Designing a nanobody against YybR

The target is the putative HTH-type transcriptional regulator YybR from Actinomycetes.

Target sequence, possibly a single domain: MLVLAALTESDYRFNALRRRVDGVSERMLAQTLQTLERDGLIVRTVLETIPPKVEYSLTPLGREVGSRLTDLIELIEGSMPAVLEARAEHDAR

Starting nanobody, numbered sequentially along the chain: QVQLQESGGGLVQAGGSLRLSCAASRSISLTILTNWYRQPPGMQRELVATIWIDGVISYADSVKGRFTISRDRARNTVYLQMNSLKPEDTGVYYCNALFLNLRTGILAFYWGQGTQVTVSS

Computed backbone of the complex, before any changes:
């Protein structure tokens, strides 16, 4: 699951996003979010400072990118049965 | 990792045409969108045209009807056909693309080095 695709579902706080994106370390997620923010795909919003509460959300560009990534993921996942059938037919030769 | 190489710039008289190319060095990444920007002398970079992975295209008003963005997926190359060129089209043209690396999952923008376009009156 791509971080940007998860953000098309809703805004997320860091730990909620880490739980949604299985198998990502805190360090990897933090680096990914920093790159996405620098590239103008997400916004980091401080909701509260004590205790710190931070939320990540898509920019308009980030939403355009996220929508297309979600469509690509769904296409690939929907095509896996056909890919597996083609490989099985080939290997049966 | 990914490198973008612009080509096709040069000197042309007003009313002339040029075709710019932006070739990507790797085929294992998905190109989510490609932009052409230009930087006129002494001015800020401005967006000229965009092509998205699904084929949606947009243009700046100043170039609509004169410029055409297109793509050759087999060559990993995006083109900008520039017709009816005017002196105000003079500038350095940059391609800029958002790639998803399929091995690493990294999503990032990359810039080319730019190609000079000069339109003489």
């Amino acid at each position: 699951m791509l971080v940007l695709a998860a953000l098309t579902e809703s805004d997320y706080r860091f730990n909620a996003l880490r739980r949604r994106v299985d198998g990502v370390s805190e360090r990897m997620l933090a680096q990914t979010l920093q790159t996405l923010e620098r590239d103008g795909l997400i916004v980091r919003t401080v909701l509260e400072t004590i205790p710190p509460k931070v939320e990540y959300s898509l920019t308009p560009l980030g939403r355009e990118v996220g929508s297309r990534l979600t469509d690509l993921i769904e296409l690939i996942e929907g095509s896996m049965p056909a890919v597996l059938e083609a490989r099985a037919e080939h290997d049966a030769r | 990792q990914v490198q973008l190489q612009e080509s096709g710039g040069g000197l042309v008289q007003a009313g002339g045409s040029l075709r710019l190319s932006c070739a990507a060095s790797r085929s294992i990444s998905l190109t989510i969108l490609t932009n052409w920007y230009r930087q006129p002398p002494g001015m800020q970079r401005e967006l000229v045209a965009t092509i998205w992975i699904d084929g949606v295209i947009s243009y700046a008003d100043s170039v609509k009807g004169r410029f055409t963005i297109s793509r050759d997926r087999a060559r990993n190359t995006v083109y900008l056909q520039m017709n009816s060129l005017k002196p105000e089209d003079t500038g350095v043209y940059y391609c800029n693309a958002l790639f998803l690396n399929l091995r690493t999952g990294i999503l990032a923008f990359y810039w080319g080095q730019g190609t000079q376009v000069t339109v003489s009156s």

However plausible they seem, the structures and binding effects described here are all computed, not measured.

1. Problem: What does the replacement T31A in the binder's CDR1 do? Solution: Computed binding goes up, and this candidate becomes the baseline. Neither side chain steadily touches the target, so the effect is probably indirect. In CDR3, L100 and L107 gain contact with target L69, and L102 with target I76, while F109 loses its backbone hydrogen bond to target D39 and its contact with target L61.

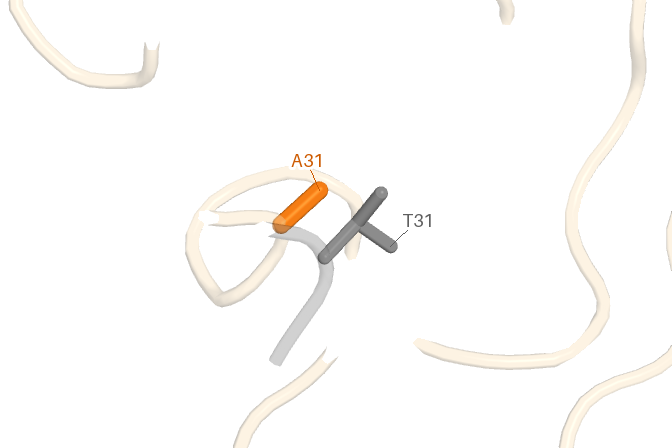
T31A, with the old side chain gray and the new one orange; target residues, blue in other close-ups, are too distant to appear. Only one of the repeated predictions is pictured each time, with dashes for its possible hydrogen bonds; the text counts only contacts that most of the models share.

2. Problem: How does I53F/L100F/L102F, placing aromatic rings in CDR2 and CDR3, compare? Solution: It scores below the baseline and is dropped. Binder position 53 trades target R68 for L72, F100 adds target I73, and F102 adds target L72 and I73. Touching more residues brings no benefit here, perhaps because rigid rings fit less well than branched chains.

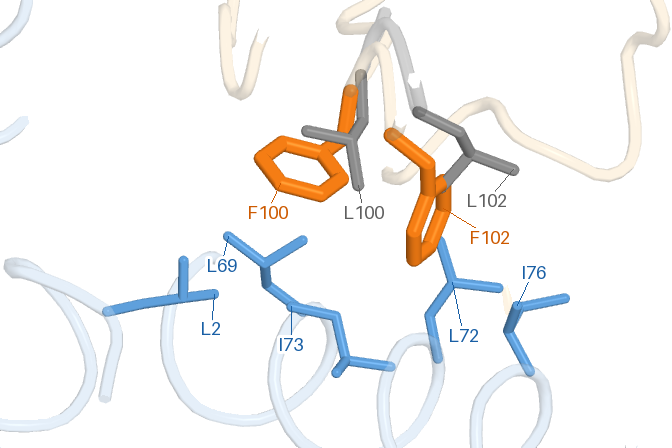
L100F/L102F beside target L2, L69, L72, I73 and I76.

3. Problem: What follows from I32E/I53L/L107F, one replacement in each CDR? Solution: Computed binding goes down sharply, with no reliable placement of the binder. In the baseline, I32 rests against target V65 and L69, I53 against target R68, and L107 against target L69. Burying a charge at position 32 is a likely cost, though it is not tested alone.

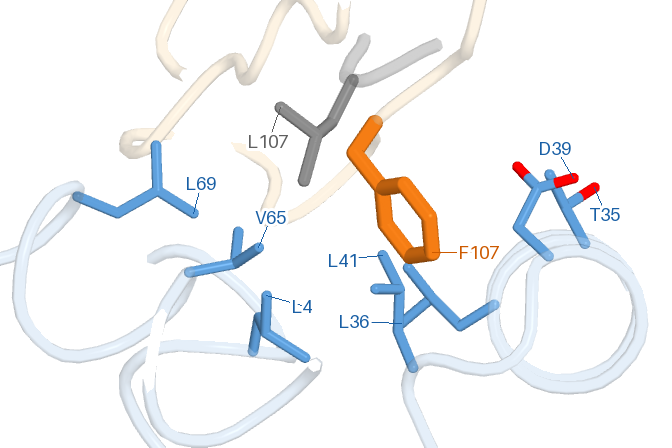
L107F overlaid on the earlier pose, near target L4, L41, V65 and L69.

4. Problem: How does the binder respond to D54K/L100Q/G105E/F109Y? Solution: This candidate is far inferior by the score, and its binding geometry is uncertain. Lysine puts a positive charge where D54 pairs with target R68, and glutamine puts a polar group where L100 meets target L69. Either could hurt, as could the replacements near target L2 and D39.

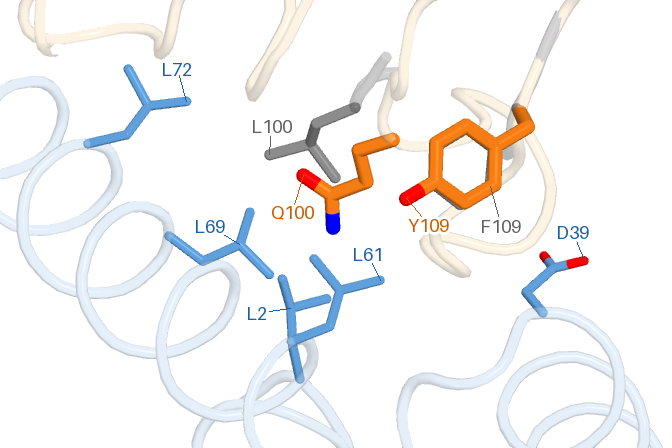
L100Q/F109Y on the earlier pose, with target L2, D39, L61, L69 and L72.

5. Problem: Does R103S in CDR3 make a difference? Solution: Computed binding stays about level, and the baseline is retained. Neither arginine nor serine holds a steady contact with the target, which may be why the charge matters little.

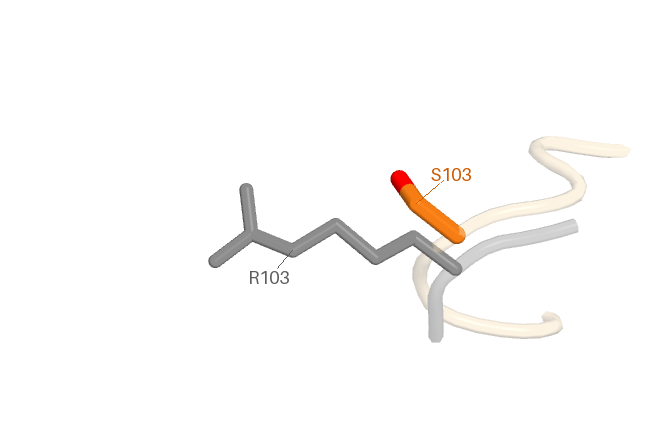
R103S, with no target residue close enough to draw.

6. Problem: What happens with I32F alone in CDR1? Solution: It scores far below the baseline, yielding no trustworthy complex. Phenylalanine is hydrophobic like isoleucine, so the space beside target V65 and L69 seems to select for size and shape as well.

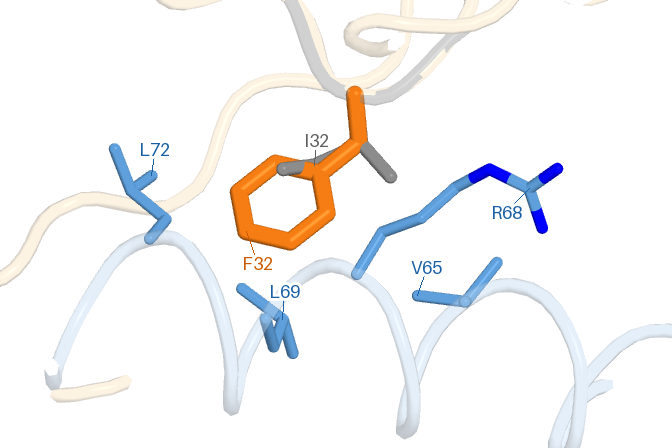
I32F superimposed on the earlier pose, beside target V65, R68, L69 and L72.

7. Problem: What is the effect of D54N, exchanging a CDR2 acid for its amide? Solution: Computed binding goes down steeply, and no dependable pose emerges. Asparagine is about the size of aspartate but cannot form its salt bridge with target R68. This single replacement suggests that the charge pair anchors the interface.

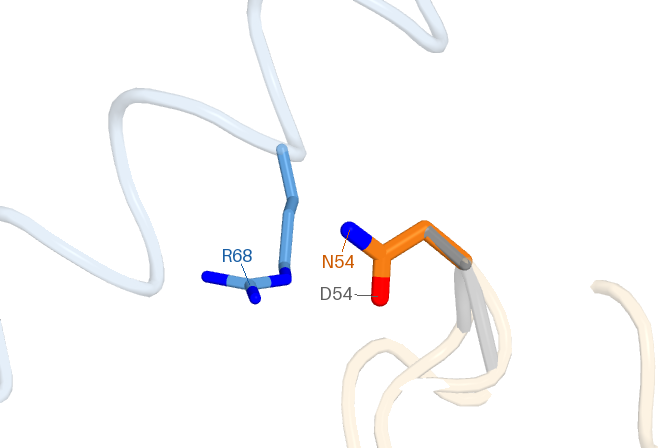
D54N on the earlier pose, next to target R68.

8. Problem: Where does L30M/L33S/W52Q/V56Y stand? Solution: By the score it is far inferior, with its position on the target unresolved. Binder L30, L33 and V56 only graze the target, whereas W52 lies across target L61, E64, V65 and R68. Losing that broad ring is the likeliest cause, although the four effects cannot be separated.

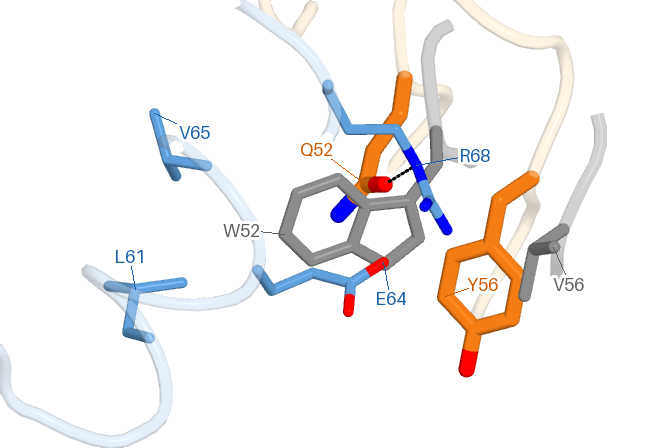
W52Q/V56Y with target L61, E64, V65 and R68.

9. Problem: What comes of shortening a CDR3 side chain through L102A? Solution: The candidate scores far below the baseline and has no convincing bound arrangement. L102 reaches target I76, and alanine is probably too short to preserve that hydrophobic contact or to support the loop in the same way.

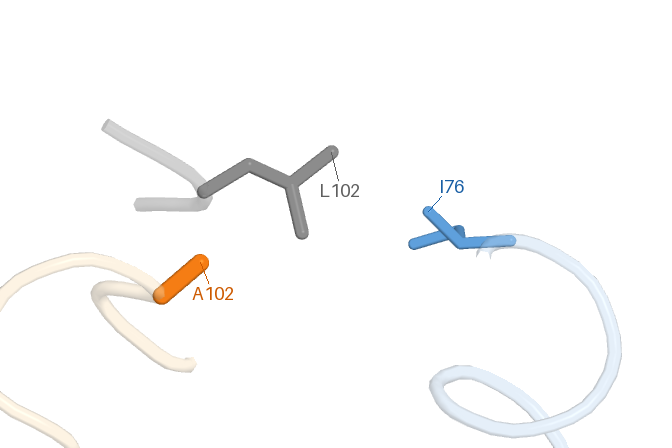
L102A overlaid on the earlier pose, beside target I76.

10. Problem: How does I53D/G105T/L107N fare? Solution: Computed binding goes down a long way, leaving the pose in doubt. Polar groups replace I53 against target R68 and L107 against target L69, plausibly spoiling the packing, while threonine may restrict the loop at position 105. An extra acid near target R68 does not rescue this combination.

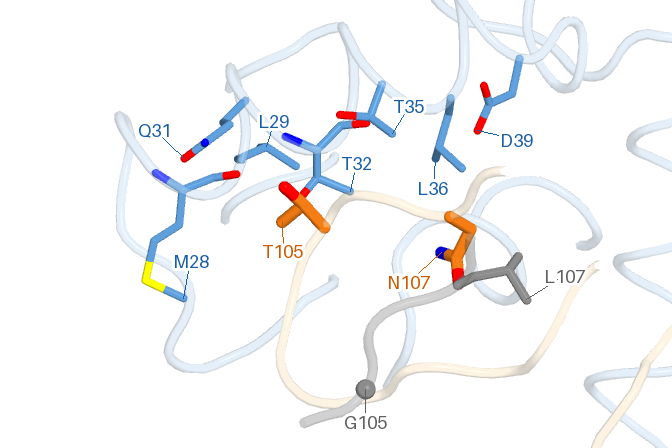
G105T/L107N on the earlier pose, near target residues including T32, T35, L36 and D39.

11. Problem: What does L30I/R103S/L107I/A108Q bring? Solution: It is superior by the score and becomes the baseline. Like the leucines before them, I30 brushes target L72 and I107 sits against target L69. Q108 adds light contact with target T35 and D39, and binder L98 gains target L41. Meanwhile, binder I32, L100 and L102 lose their packing against target V65, L69 and I76, respectively. R103S is neutral alone, so the benefit probably lies among the other three replacements.

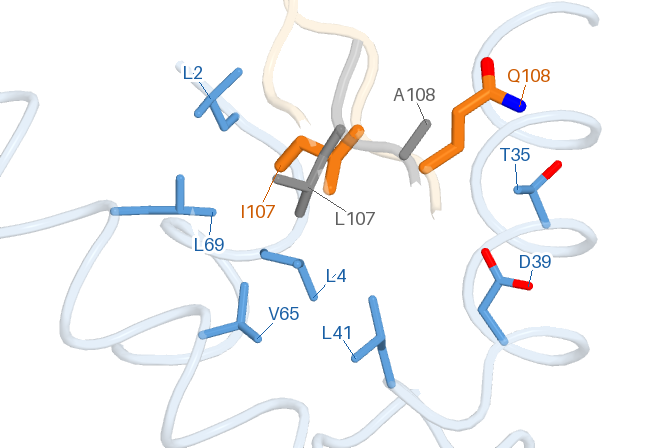
L107I/A108Q with target residues including L4, T35, D39 and L69.

12. Problem: What results from L98R/L100S/G105L in CDR3? Solution: This candidate scores far below the baseline and cannot be placed with confidence. Arginine brings a charge to where L98 meets target L41 and V65, and serine removes the leucine that now lies against target L2. Both seem ill suited to nonpolar partners, and losing G105 may contribute.

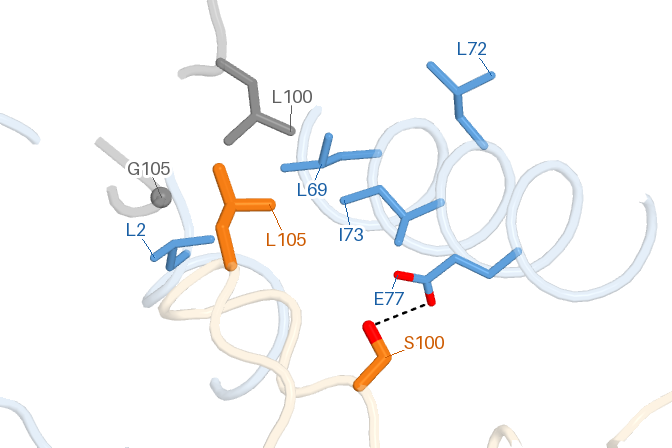
L100S/G105L beside target L2, L69, L72, I73 and E77.

13. Problem: How do the all-hydrophobic exchanges I32L/L98F/L102M/I107F turn out? Solution: Computed binding goes down heavily, without a credible docked structure. Baseline I32 and I107 both touch target L69, and L98 touches target L41 and V65. Two added rings and altered branching may crowd this patch, but no single replacement can be blamed.

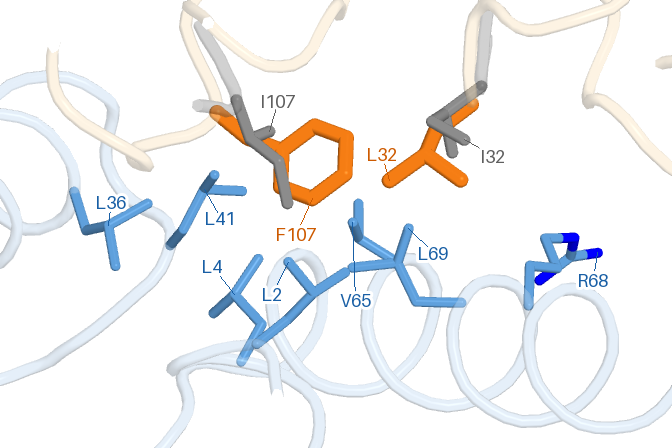
I32L/I107F superimposed on the earlier pose, near target L4, L41, V65 and L69.

14. Problem: What changes with I28S/F99I/T104L, in CDR1 and CDR3? Solution: The candidate scores above the baseline and takes its place. None of these positions steadily touches the target before or after, so the contacts do not explain the gain.

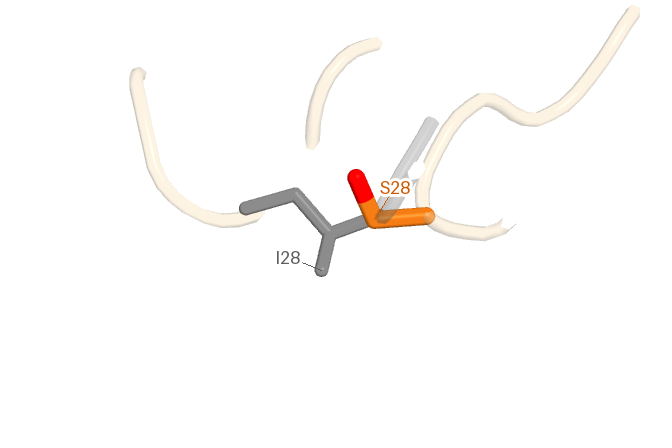
I28S, with no target residue within drawing range.

15. Problem: How does W52Y/D54W/F109K compare? Solution: It is far inferior by the score, and its pose is unsettled. It shrinks the ring at position 52 and removes the salt bridge to target R68. It also replaces F109, which in this baseline lies against target D39 and L61 and again forms a backbone hydrogen bond to D39. Given D54N, losing the acid might be enough.

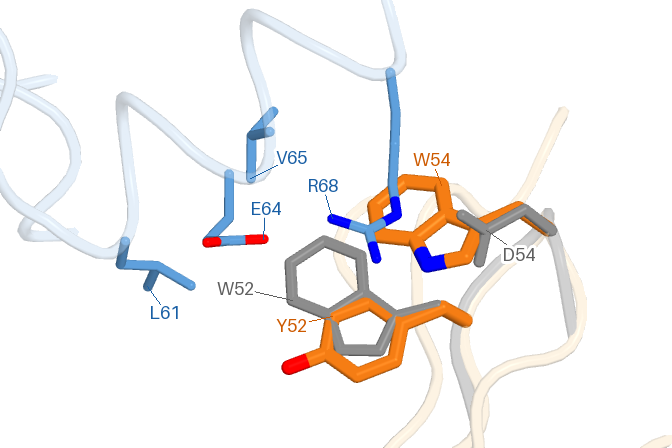
W52Y/D54W on the earlier pose, with target L61, E64, V65 and R68.

16. Problem: What if A31T/S103R/I107L/Q108A restores four starting residues? Solution: Computed binding goes down, so the baseline stands. Where I107 nestles against target L4 and L69, leucine only skims these and nearby residues. Alanine gives up Q108's contact with target T35, and binder F109 loses its hydrogen bond to target D39. A looser CDR3 fit is a reasonable explanation, though undoing T31A may also count.

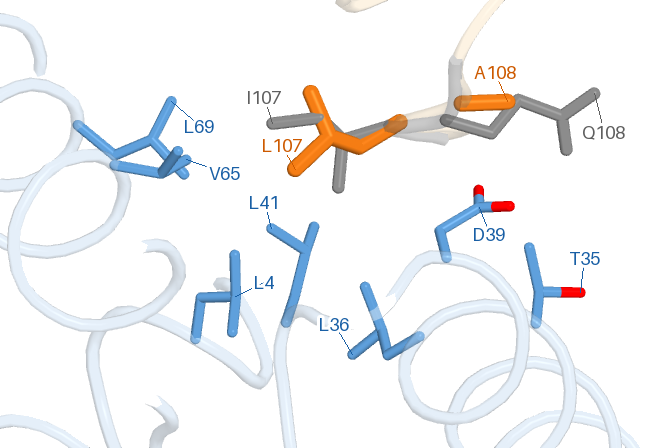
I107L/Q108A with target residues including L4, T35, D39 and L69.

17. Problem: What does the single aromatic exchange W52F do? Solution: It scores far below the baseline, with no reliable model of the complex. Phenylalanine presumably cannot span target L61, E64, V65 and R68 as the larger indole does, so aromatic character alone appears insufficient.

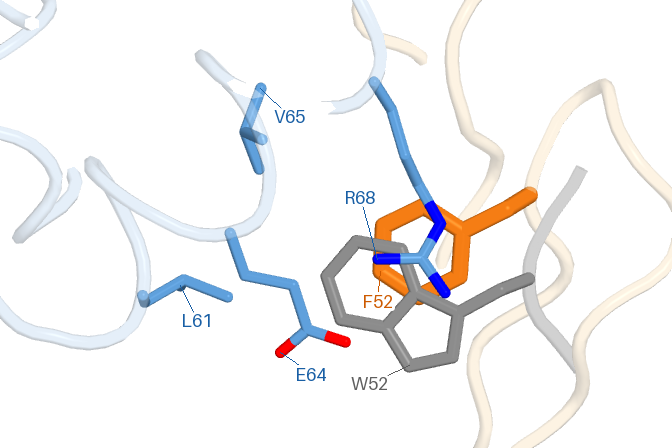
W52F beside target L61, E64, V65 and R68.

18. Problem: What is the result of D54F/G105L/F109Y? Solution: Computed binding goes down greatly, and no clear binding mode remains. The salt bridge to target R68 is again removed, which could account for the drop. The added bulk near target L2 and the new hydroxyl near target D39 and L61 cannot be judged separately.

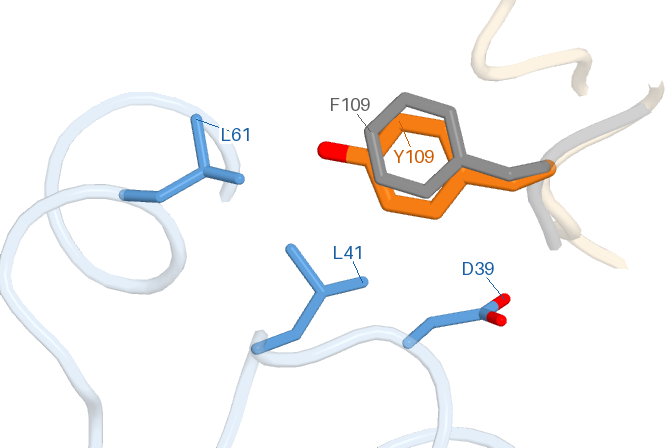
F109Y overlaid on the earlier pose, near target D39, L41 and L61.

The best design is candidate 14, which carries I28S/L30I/T31A/F99I/R103S/T104L/L107I/A108Q. It scores far above the starting nanobody, and its interface is predicted with moderate confidence.

Final sequence: QVQLQESGGGLVQAGGSLRLSCAASRSSSIAILTNWYRQPPGMQRELVATIWIDGVISYADSVKGRFTISRDRARNTVYLQMNSLKPEDTGVYYCNALILNLSLGIIQFYWGQGTQVTVSS

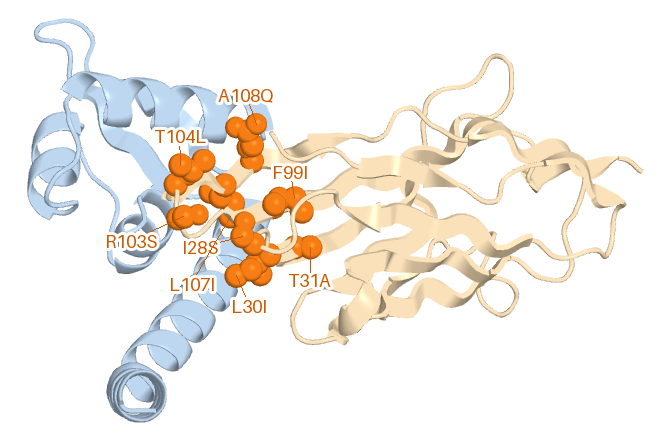
The whole final complex, with the target pale blue, the binder pale orange and side chains that differ from the start as orange spheres.

Against this largely helical, hydrophobic site, the predictions favor a CDR2 with tryptophan at 52 across target L61, E64, V65 and R68, and aspartate at 54 paired with target R68, flanked by binder I53. Around these they favor branched aliphatic side chains: I30 on target L72, I32 on target L69, L98 on target L41 and V65, L102 on target I76, and I107 on target L4 and L69. At the polar edge, binder Q108 meets target T35, and F109 lies against target L61 and D39, hydrogen-bonding to the latter through its backbone.

Single replacements support alanine at binder position 31 and argue against neutralizing D54, shrinking W52 or L102, or putting a ring at 32. Combined replacements suggest, less firmly, avoiding charged, polar or aromatic side chains at the aliphatic contacts. Positions away from the interface also deserve attention, since changing them can raise predicted binding.